The starting design was a 91-residue helical minibinder that laid its second and third helices against the target, a four-helix bundle protein from Guyparkeria sp. SB14A. All structures and binding effects described here were computed rather than measured.

Target sequence: MNSRNFEKVEVWERAALLSAKVNCSLRSLWDPGFRDQIARAGASMLNNIAEGLSQESLMERNRFLTIASLSCSQLQACVHRGGDLGYFEKNQVADWFAETHEIVVMLGDLSDT

Starting binder sequence: SKEKKIKKKLNKLYEEAVEELEEAIKEGDFDKILLAPKNFFEKVRKYAKKNDVSDELIISVLEKFFKKARKKLKELQKEKDKDDKKKKKKD

Predicted complex (target, then binder):
Amino acid sequence: MNSRNFEKVEVWERAALLSAKVNCSLRSLWDPGFRDQIARAGASMLNNIAEGLSQESLMERNRFLTIASLSCSQLQACVHRGGDLGYFEKNQVADWFAETHEIVVMLGDLSDT
Amino acid sequence: SKEKKIKKKLNKLYEEAVEELEEAIKEGDFDKILLAPKNFFEKVRKYAKKNDVSDELIISVLEKFFKKARKKLKELQKEKDKDDKKKKKKD
């Protein structure tokens, strides 16, 4: 196992914690369309990182990590919109925006190799 | 109490996941090793959805397992690096 496998696990773990924190903040929200959109973006991000972890082909790995990055960007847009709608506290939005940015950077770094 | 039962179940899921990870390491099953955090995450989410588990408990048990898994992966990487260097010197 090389350092890239360790980085793949770390990015998945950070993405999973982020998704859990965002979803937990929405438990009592009765906007089911918004909750579904966030849940789908998070699930897509996590599943595609995990699929990339298991690929031996560099091209297939990068395809999955690209989809994961797009899903993370969609989650980021939902976090921003949730802030505008008053669903999230401003400090939560700032923290989650920073975390989605870092995850996208990590996914990009993994795709370059 | 209900909270004590929830904490006990979450700890059981944690301990089972640690045992599964340790077995995967012994067997050299890298796919299971890399996916262990995902598998644990899904078990916790399924349980939490059915049992109204507090956010703090969910996040706490996920962080606990992810920290443990990351530590074991670092140890495994150090051992593999040493083995690879020894094999190259013999070649």

The binder covered a largely helical stretch from target Met1 to Arg27, and also reached target Leu46 and Ala50. Each step made swaps in the parent, the best design up to that point.

Step 1 was Lys38Ser+Ala48Lys+Arg70Ser. Lys38 had rested on target Trp12 and Ala50, Ala48 had no stable contact, and Arg70 had touched target Phe6 and salt-bridged target Glu13. Predicted affinity diminished sharply versus the parent. No reliable pose emerged; the short serines plausibly gave up both packing and a charge pair.

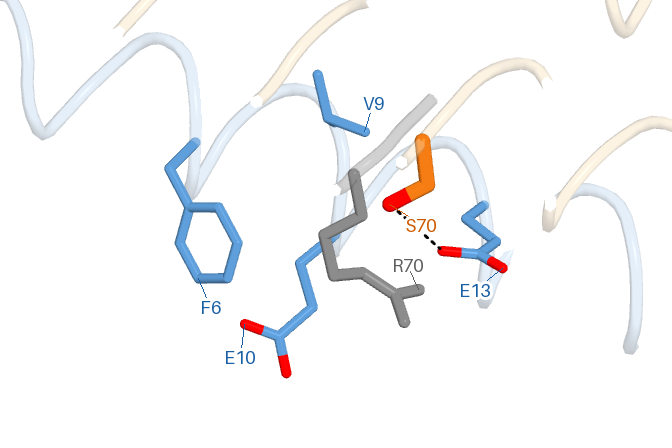
Arg70Ser near target Phe6, Val9, Glu10 and Glu13, with the old side chain gray, the new one orange and target residues blue. Here and below, any dashes link polar atoms that lie close in one sampled model; a bond that most other predictions lack is treated as absent in the text.

Step 2, Asp55Pro, replaced a third-helix residue that touched target Cys24 and salt-bridged target Arg27. With this swap, predicted affinity fell. The model could not place the binder with confidence, so any role of the missing charge remained uncertain.

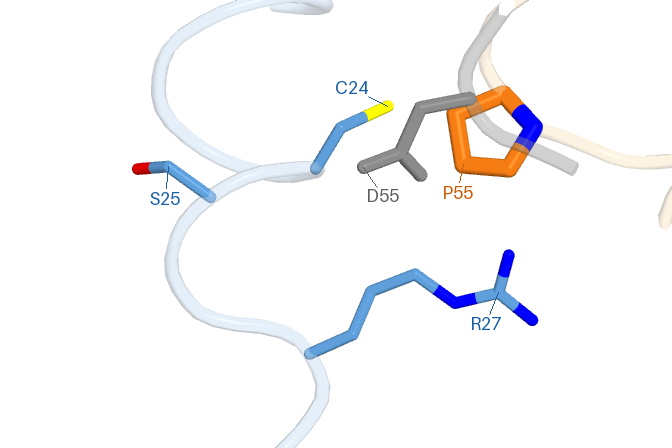
Asp55Pro beside target Cys24, Ser25 and Arg27.

Step 3, Gly28Asp, changed a loop residue with no lasting target contact. It greatly improved predicted affinity and became the parent. Asp28 also stayed clear of the target, but binder Phe30 traded target Met1 for Lys8 and Val9, and binder Leu34 reached target Trp12. Replacing a flexible glycine may have settled the loop and the adjoining second helix.

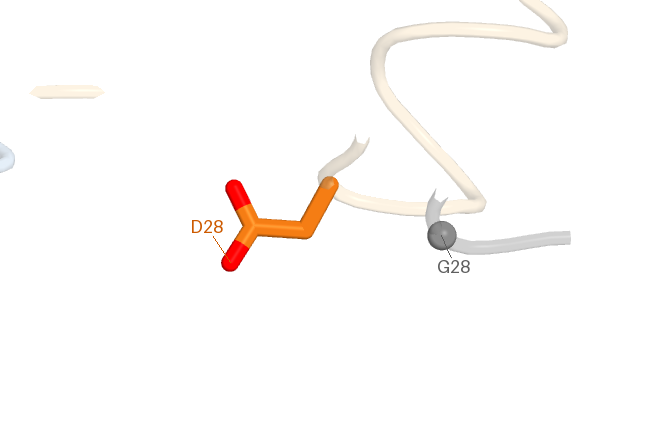
Gly28Asp, with no target residue close enough to draw.

Step 4 was Phe30Ser+Asp31Leu+Ile33Val. Phe30 had covered target Asn5, Lys8, Val9 and Leu53, while Asp31 grazed target Ser54 and Ile33 grazed target Val9. The modelled interaction lost strength against the parent. Ser30 hydrogen-bonded to target Asn5, Leu31 met target Ser54, and Val33 met target Met1. Shrinking two nearby hydrophobic side chains together may have cost too much packing.

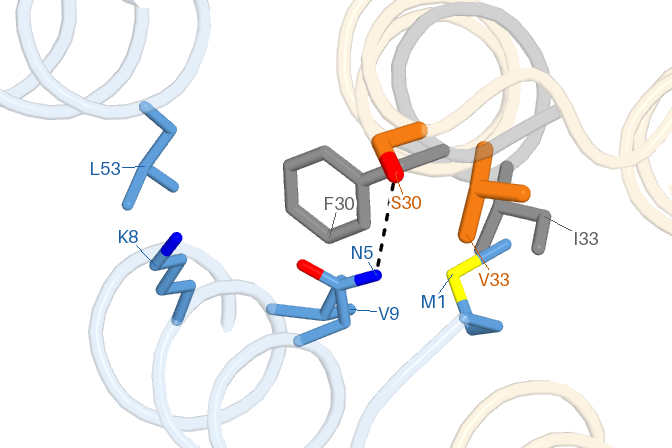
Phe30Ser and Ile33Val with target Met1, Asn5, Lys8, Val9 and Leu53.

Step 5, Lys38Met+Lys80Met, replaced lysines lying against target Trp12 and Ala50, and target Asn2, respectively. The predicted complex was likely looser than the parent's. Met38 kept the same partners and Met80 moved to target Met1, while binder Phe30 slipped from target Asn5, Lys8 and Val9 onto Met1. That shift may have undone the seating gained with Asp28.

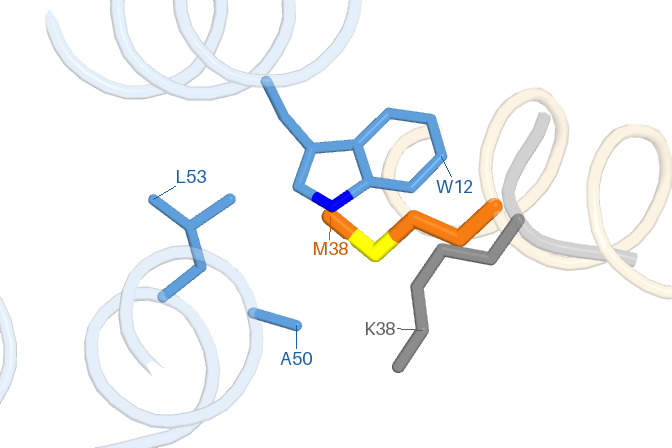
Lys38Met with target Trp12, Ala50 and Leu53.

Step 6 was Ile59Thr+Phe66Leu. Ile59 had touched target Ala20 and Lys21, and Phe66 had spanned target Trp12, Glu13, Ala16 and Leu17. Much weaker binding was computed, with no dependable pose. Both swaps removed nonpolar surface from the third helix's binding face, a likely cause.

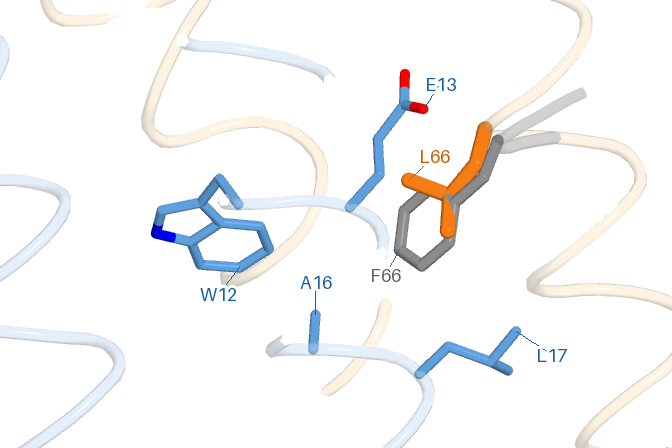
Phe66Leu with target Trp12, Glu13, Ala16 and Leu17.

Step 7 was Ile25Leu+Phe30Ser+Lys38Met. Ile25, in the first helix, had no regular target contact; Phe30 had lain on target Asn5, Lys8, Val9 and Leu53, and Lys38 on target Trp12 and Ala50. Predicted affinity improved, and all three swaps were carried forward. Ser30 touched target Asn2 and hydrogen-bonded to Asn5, which binder Ile33 now also reached. Met38 kept the lysine's partners, offering an uncharged chain to a nonpolar patch. Ser30 and Met38 had each appeared in a losing combination, so context seemed to matter and no single swap earned the credit.

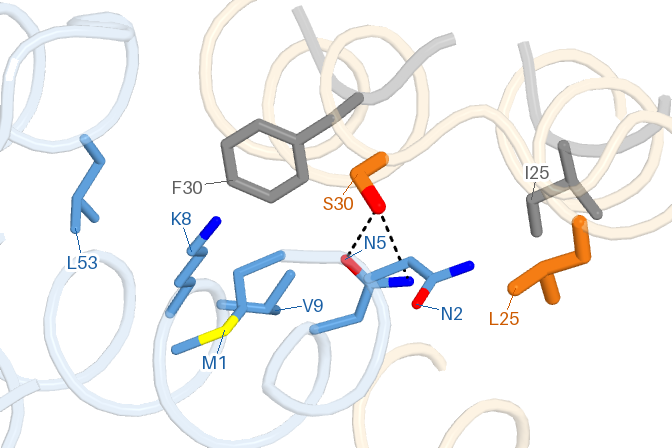
Phe30Ser and Ile25Leu with target Met1, Asn2, Asn5, Lys8, Val9 and Leu53.

Step 8 was Ser30Met+Phe41Trp+Glu63Arg. Ser30 had hydrogen-bonded to target Asn5, Phe41 had sat against target Trp12, Ala16 and Leu46, and Glu63 had touched target Leu17 and paired with Lys21. Under these swaps, predicted affinity fell steeply. No trustworthy pose remained. Tryptophan may have crowded its site, and arginine would have faced the like charge of target Lys21.

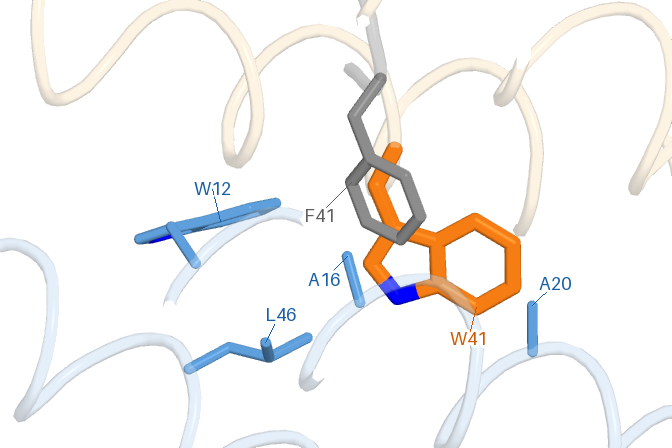
Phe41Trp with target Trp12, Ala16, Ala20 and Leu46.

Step 9 was Ser54Glu+Phe66Ile+Leu73Glu. Binder Ser54, in a loop, had brushed target Arg27; Phe66 had covered target Trp12, Glu13, Ala16 and Leu17; Leu73 had rested on target Phe6 and Val9. The combination greatly weakened predicted affinity. Glu54 found no stable partner, Ile66 kept only target Glu13 and Leu17, and Glu73 stayed on target Phe6 but came near Glu13. Thinner packing and repulsion between acids probably both contributed.

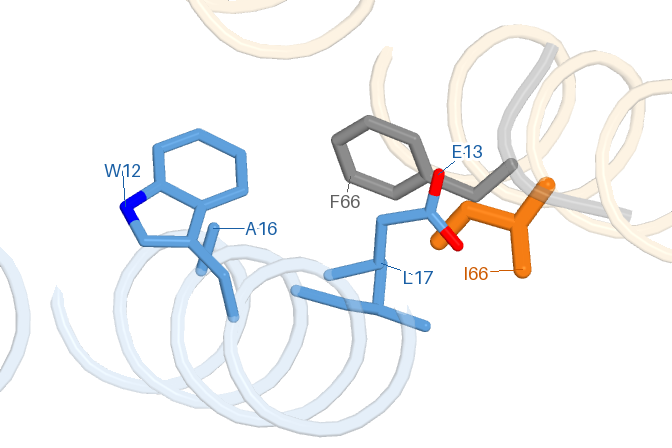
Phe66Ile with target Trp12, Glu13, Ala16 and Leu17.

Step 10 applied Asp55Pro to the current parent, where Asp55 touched target Cys24 and Arg27 and salt-bridged the latter. The modelled interaction roughly kept the parent's strength, and the swap was not adopted. Pro55 still touched both residues, binder Asp52 gained a backbone hydrogen bond with target Arg27, and binder Ile58 reached target Cys24. These additions may have offset the lost salt bridge in this background, unlike in step 2.

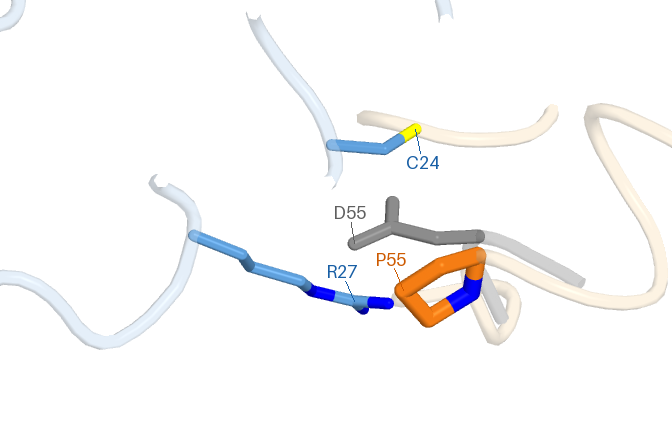
Asp55Pro with target Cys24 and Arg27.

Step 11 was Leu62Met+Glu63His+Phe66Met. Leu62 had skimmed target Leu17 and Ala20, Glu63 had paired with target Lys21, and both Glu63 and Phe66 had leaned on target Leu17. The predicted complex was likely far looser than the parent's. Its pose was unresolved, plausibly because a charge pair and a rigid ring vanished together.

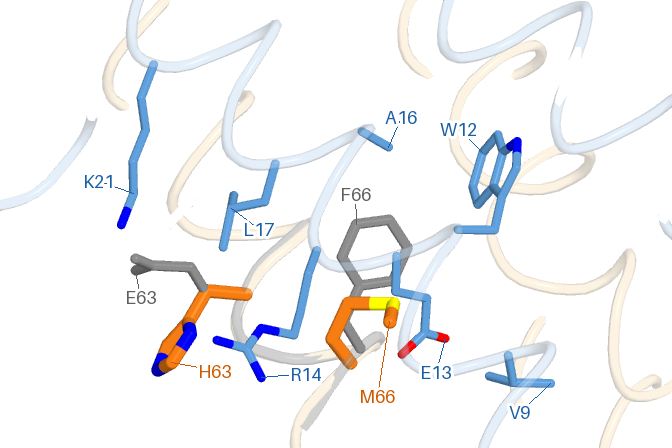
Phe66Met and Glu63His laid onto the earlier design's pose, with target Val9, Trp12, Glu13, Arg14, Ala16, Leu17 and Lys21.

Step 12 was Phe41His+Arg70Lys. Phe41 had contacted target Trp12, Ala16 and Leu46, while Arg70 had lain along target Phe6 and Glu10 and salt-bridged Glu13. Far weaker binding was computed. His41 hydrogen-bonded to target Glu13 but lost Leu46, and Lys70 merely grazed target Phe6. Lysine's charge apparently could not replace arginine's reach and broad tip, though the more polar ring at 41 may have shared the blame.

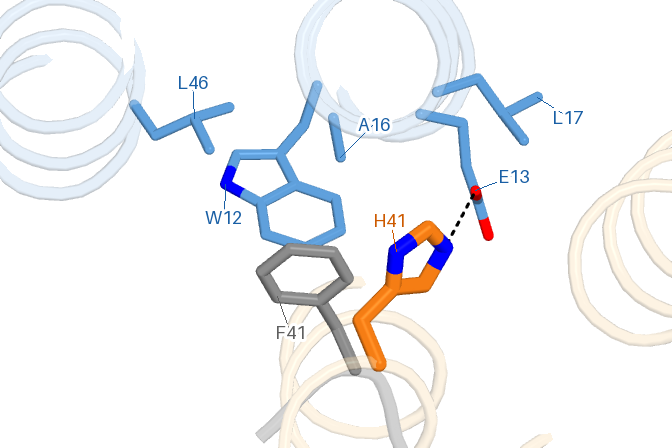
Phe41His with target Trp12, Glu13, Ala16, Leu17 and Leu46.

Step 13 was Asp55Ser+Glu63Ala+Leu73Asp. Asp55 and Glu63 had salt-bridged target Arg27 and Lys21, respectively, and Leu73 had covered target Phe6 and Val9. Predicted affinity diminished greatly. The binder took a different pose, with Ser55 on target Asn5 and Lys8, Ala63 on target Trp12, and Asp73 paired with target Arg27. Moving negative charge to the helix's other end may have encouraged this reorientation.

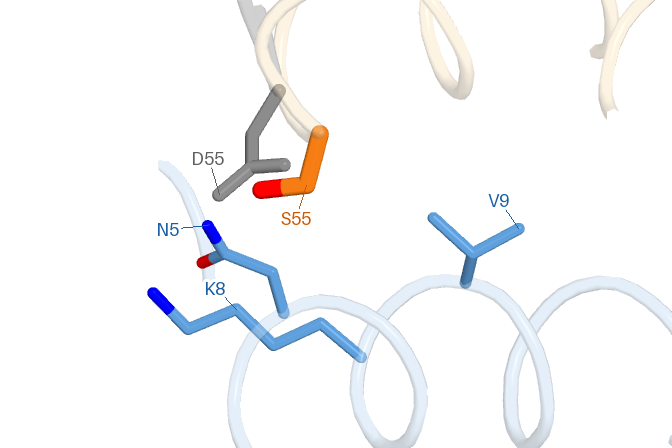
Asp55Ser with target Asn5, Lys8 and Val9, the old binder laid onto the new pose.

Step 14, Asp31Leu, changed a second-helix residue that had no persistent target contact. Predicted affinity held about steady, and the parent stayed. Leu31 reached target Ser54, but a small polar partner probably offered leucine little.

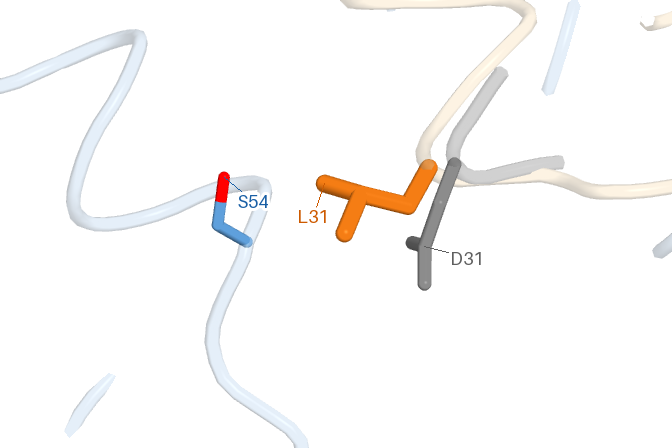
Asp31Leu beside target Ser54.

Step 15, Ile58Phe+Leu76His, changed two third-helix residues, neither in steady contact with the target. The pair improved predicted affinity and was carried forward. Phe58 settled on target Ala20 and Cys24, whose small side chains presumably left room for a ring. His76 made no lasting contact, so Phe58 was the likelier contributor, although it was never tested alone.

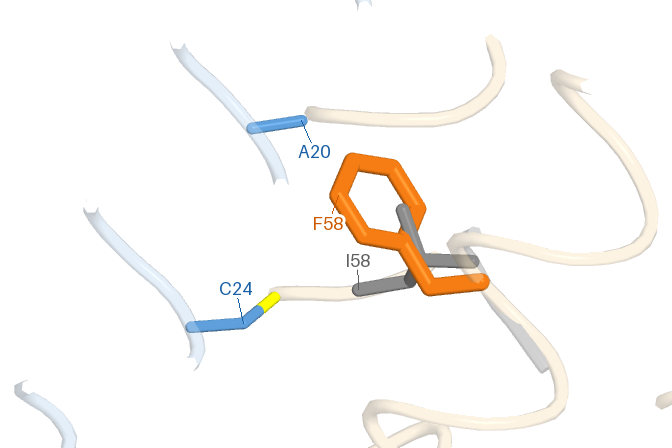
Ile58Phe with target Ala20 and Cys24.

Step 16 was Phe66Leu+Lys74Tyr. Phe66 had spanned target Glu13, Ala16 and Leu17, and Lys74 had touched target Phe6. The modelled interaction lost much of the parent's strength. Leu66 kept only target Glu13, and Tyr74 had no stable contact. Leucine seemed too small to cover the patch the ring had occupied.

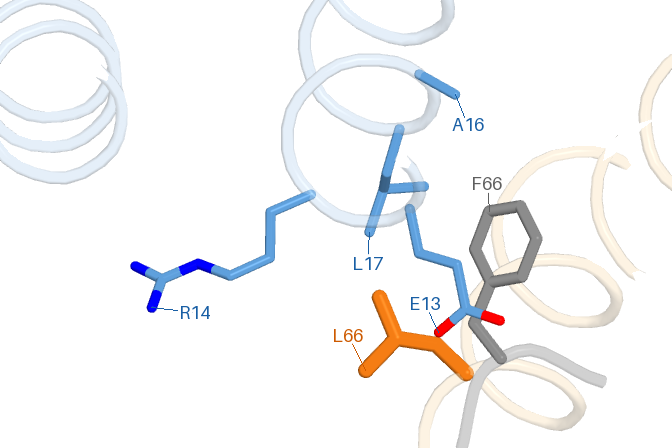
Phe66Leu with target Glu13, Arg14, Ala16 and Leu17.

Step 17, Pro37Leu, replaced a second-helix proline nestled against target Trp12 and Glu13. The predicted complex was likely looser than the parent's. Leu37 retained only target Trp12; binder Ile33 lost target Asn5 and binder Leu34 lost target Val9, despite new contacts around target Met1. The compact proline may have let this helix sit closer.

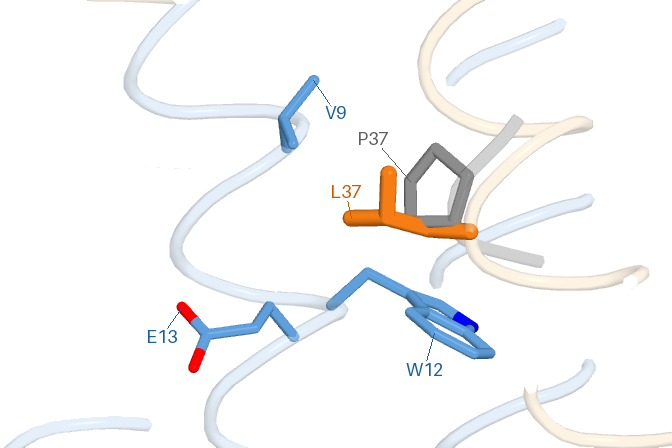
Pro37Leu with target Val9, Trp12 and Glu13.

Step 18 was Ile33Ala+Phe41Leu. Ile33 had touched target Asn5, and Phe41 target Ala16. Weaker binding was computed. Ala33 moved to target Phe6 and Leu41 to target Trp12, while binder Ser30 lost its hydrogen bond and binder Phe58 lost target Ala20. The smaller side chains probably let the binder shift.

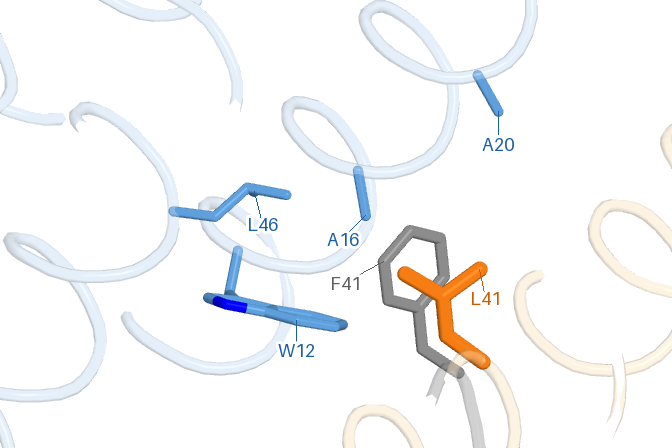
Phe41Leu with target Trp12, Ala16, Ala20 and Leu46.

The best design came from step 15 and carried Ile25Leu+Gly28Asp+Phe30Ser+Lys38Met+Ile58Phe+Leu76His. It was predicted to bind far better than the start, with a confidently modelled interface.

Final binder sequence: SKEKKIKKKLNKLYEEAVEELEEALKEDDSDKILLAPMNFFEKVRKYAKKNDVSDELFISVLEKFFKKARKKLKEHQKEKDKDDKKKKKKD

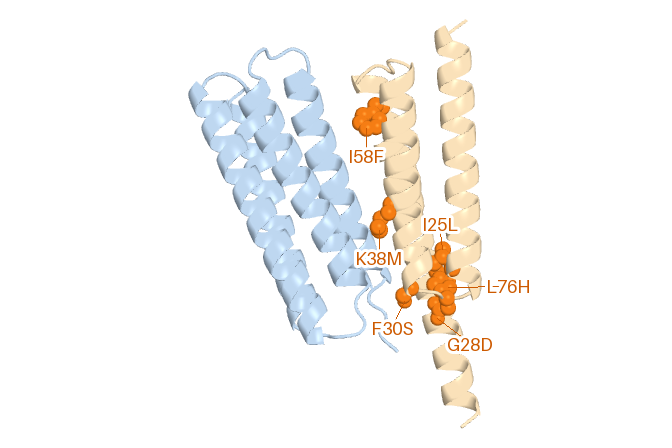
The whole final complex, with the target pale blue, the binder pale orange and side chains that differ from the start as orange spheres.

The predictions favored a nonpolar center: binder Phe41 and Phe66 around target Ala16 and Leu17, compact Pro37 and Met38 on target Trp12, and Phe58 and Ile59 over target Ala20 and Cys24. Binder Leu73 covered target Phe6 and Val9, near Ser30's hydrogen bond to target Asn5. Along the third helix they favored complementary charges, with Arg70 facing target Glu13, Glu63 facing target Lys21, and Asp55 facing target Arg27, though the last was dispensable in one background. Outside the interface, aspartate was strongly preferred to glycine at loop position 28.

The predictions argued against leucine at binder position 37, acids at 73, and replacing Phe41, Phe66, Glu63 or Arg70. Apart from Pro37Leu, those warnings came from combined swaps, so each position's share remained uncertain.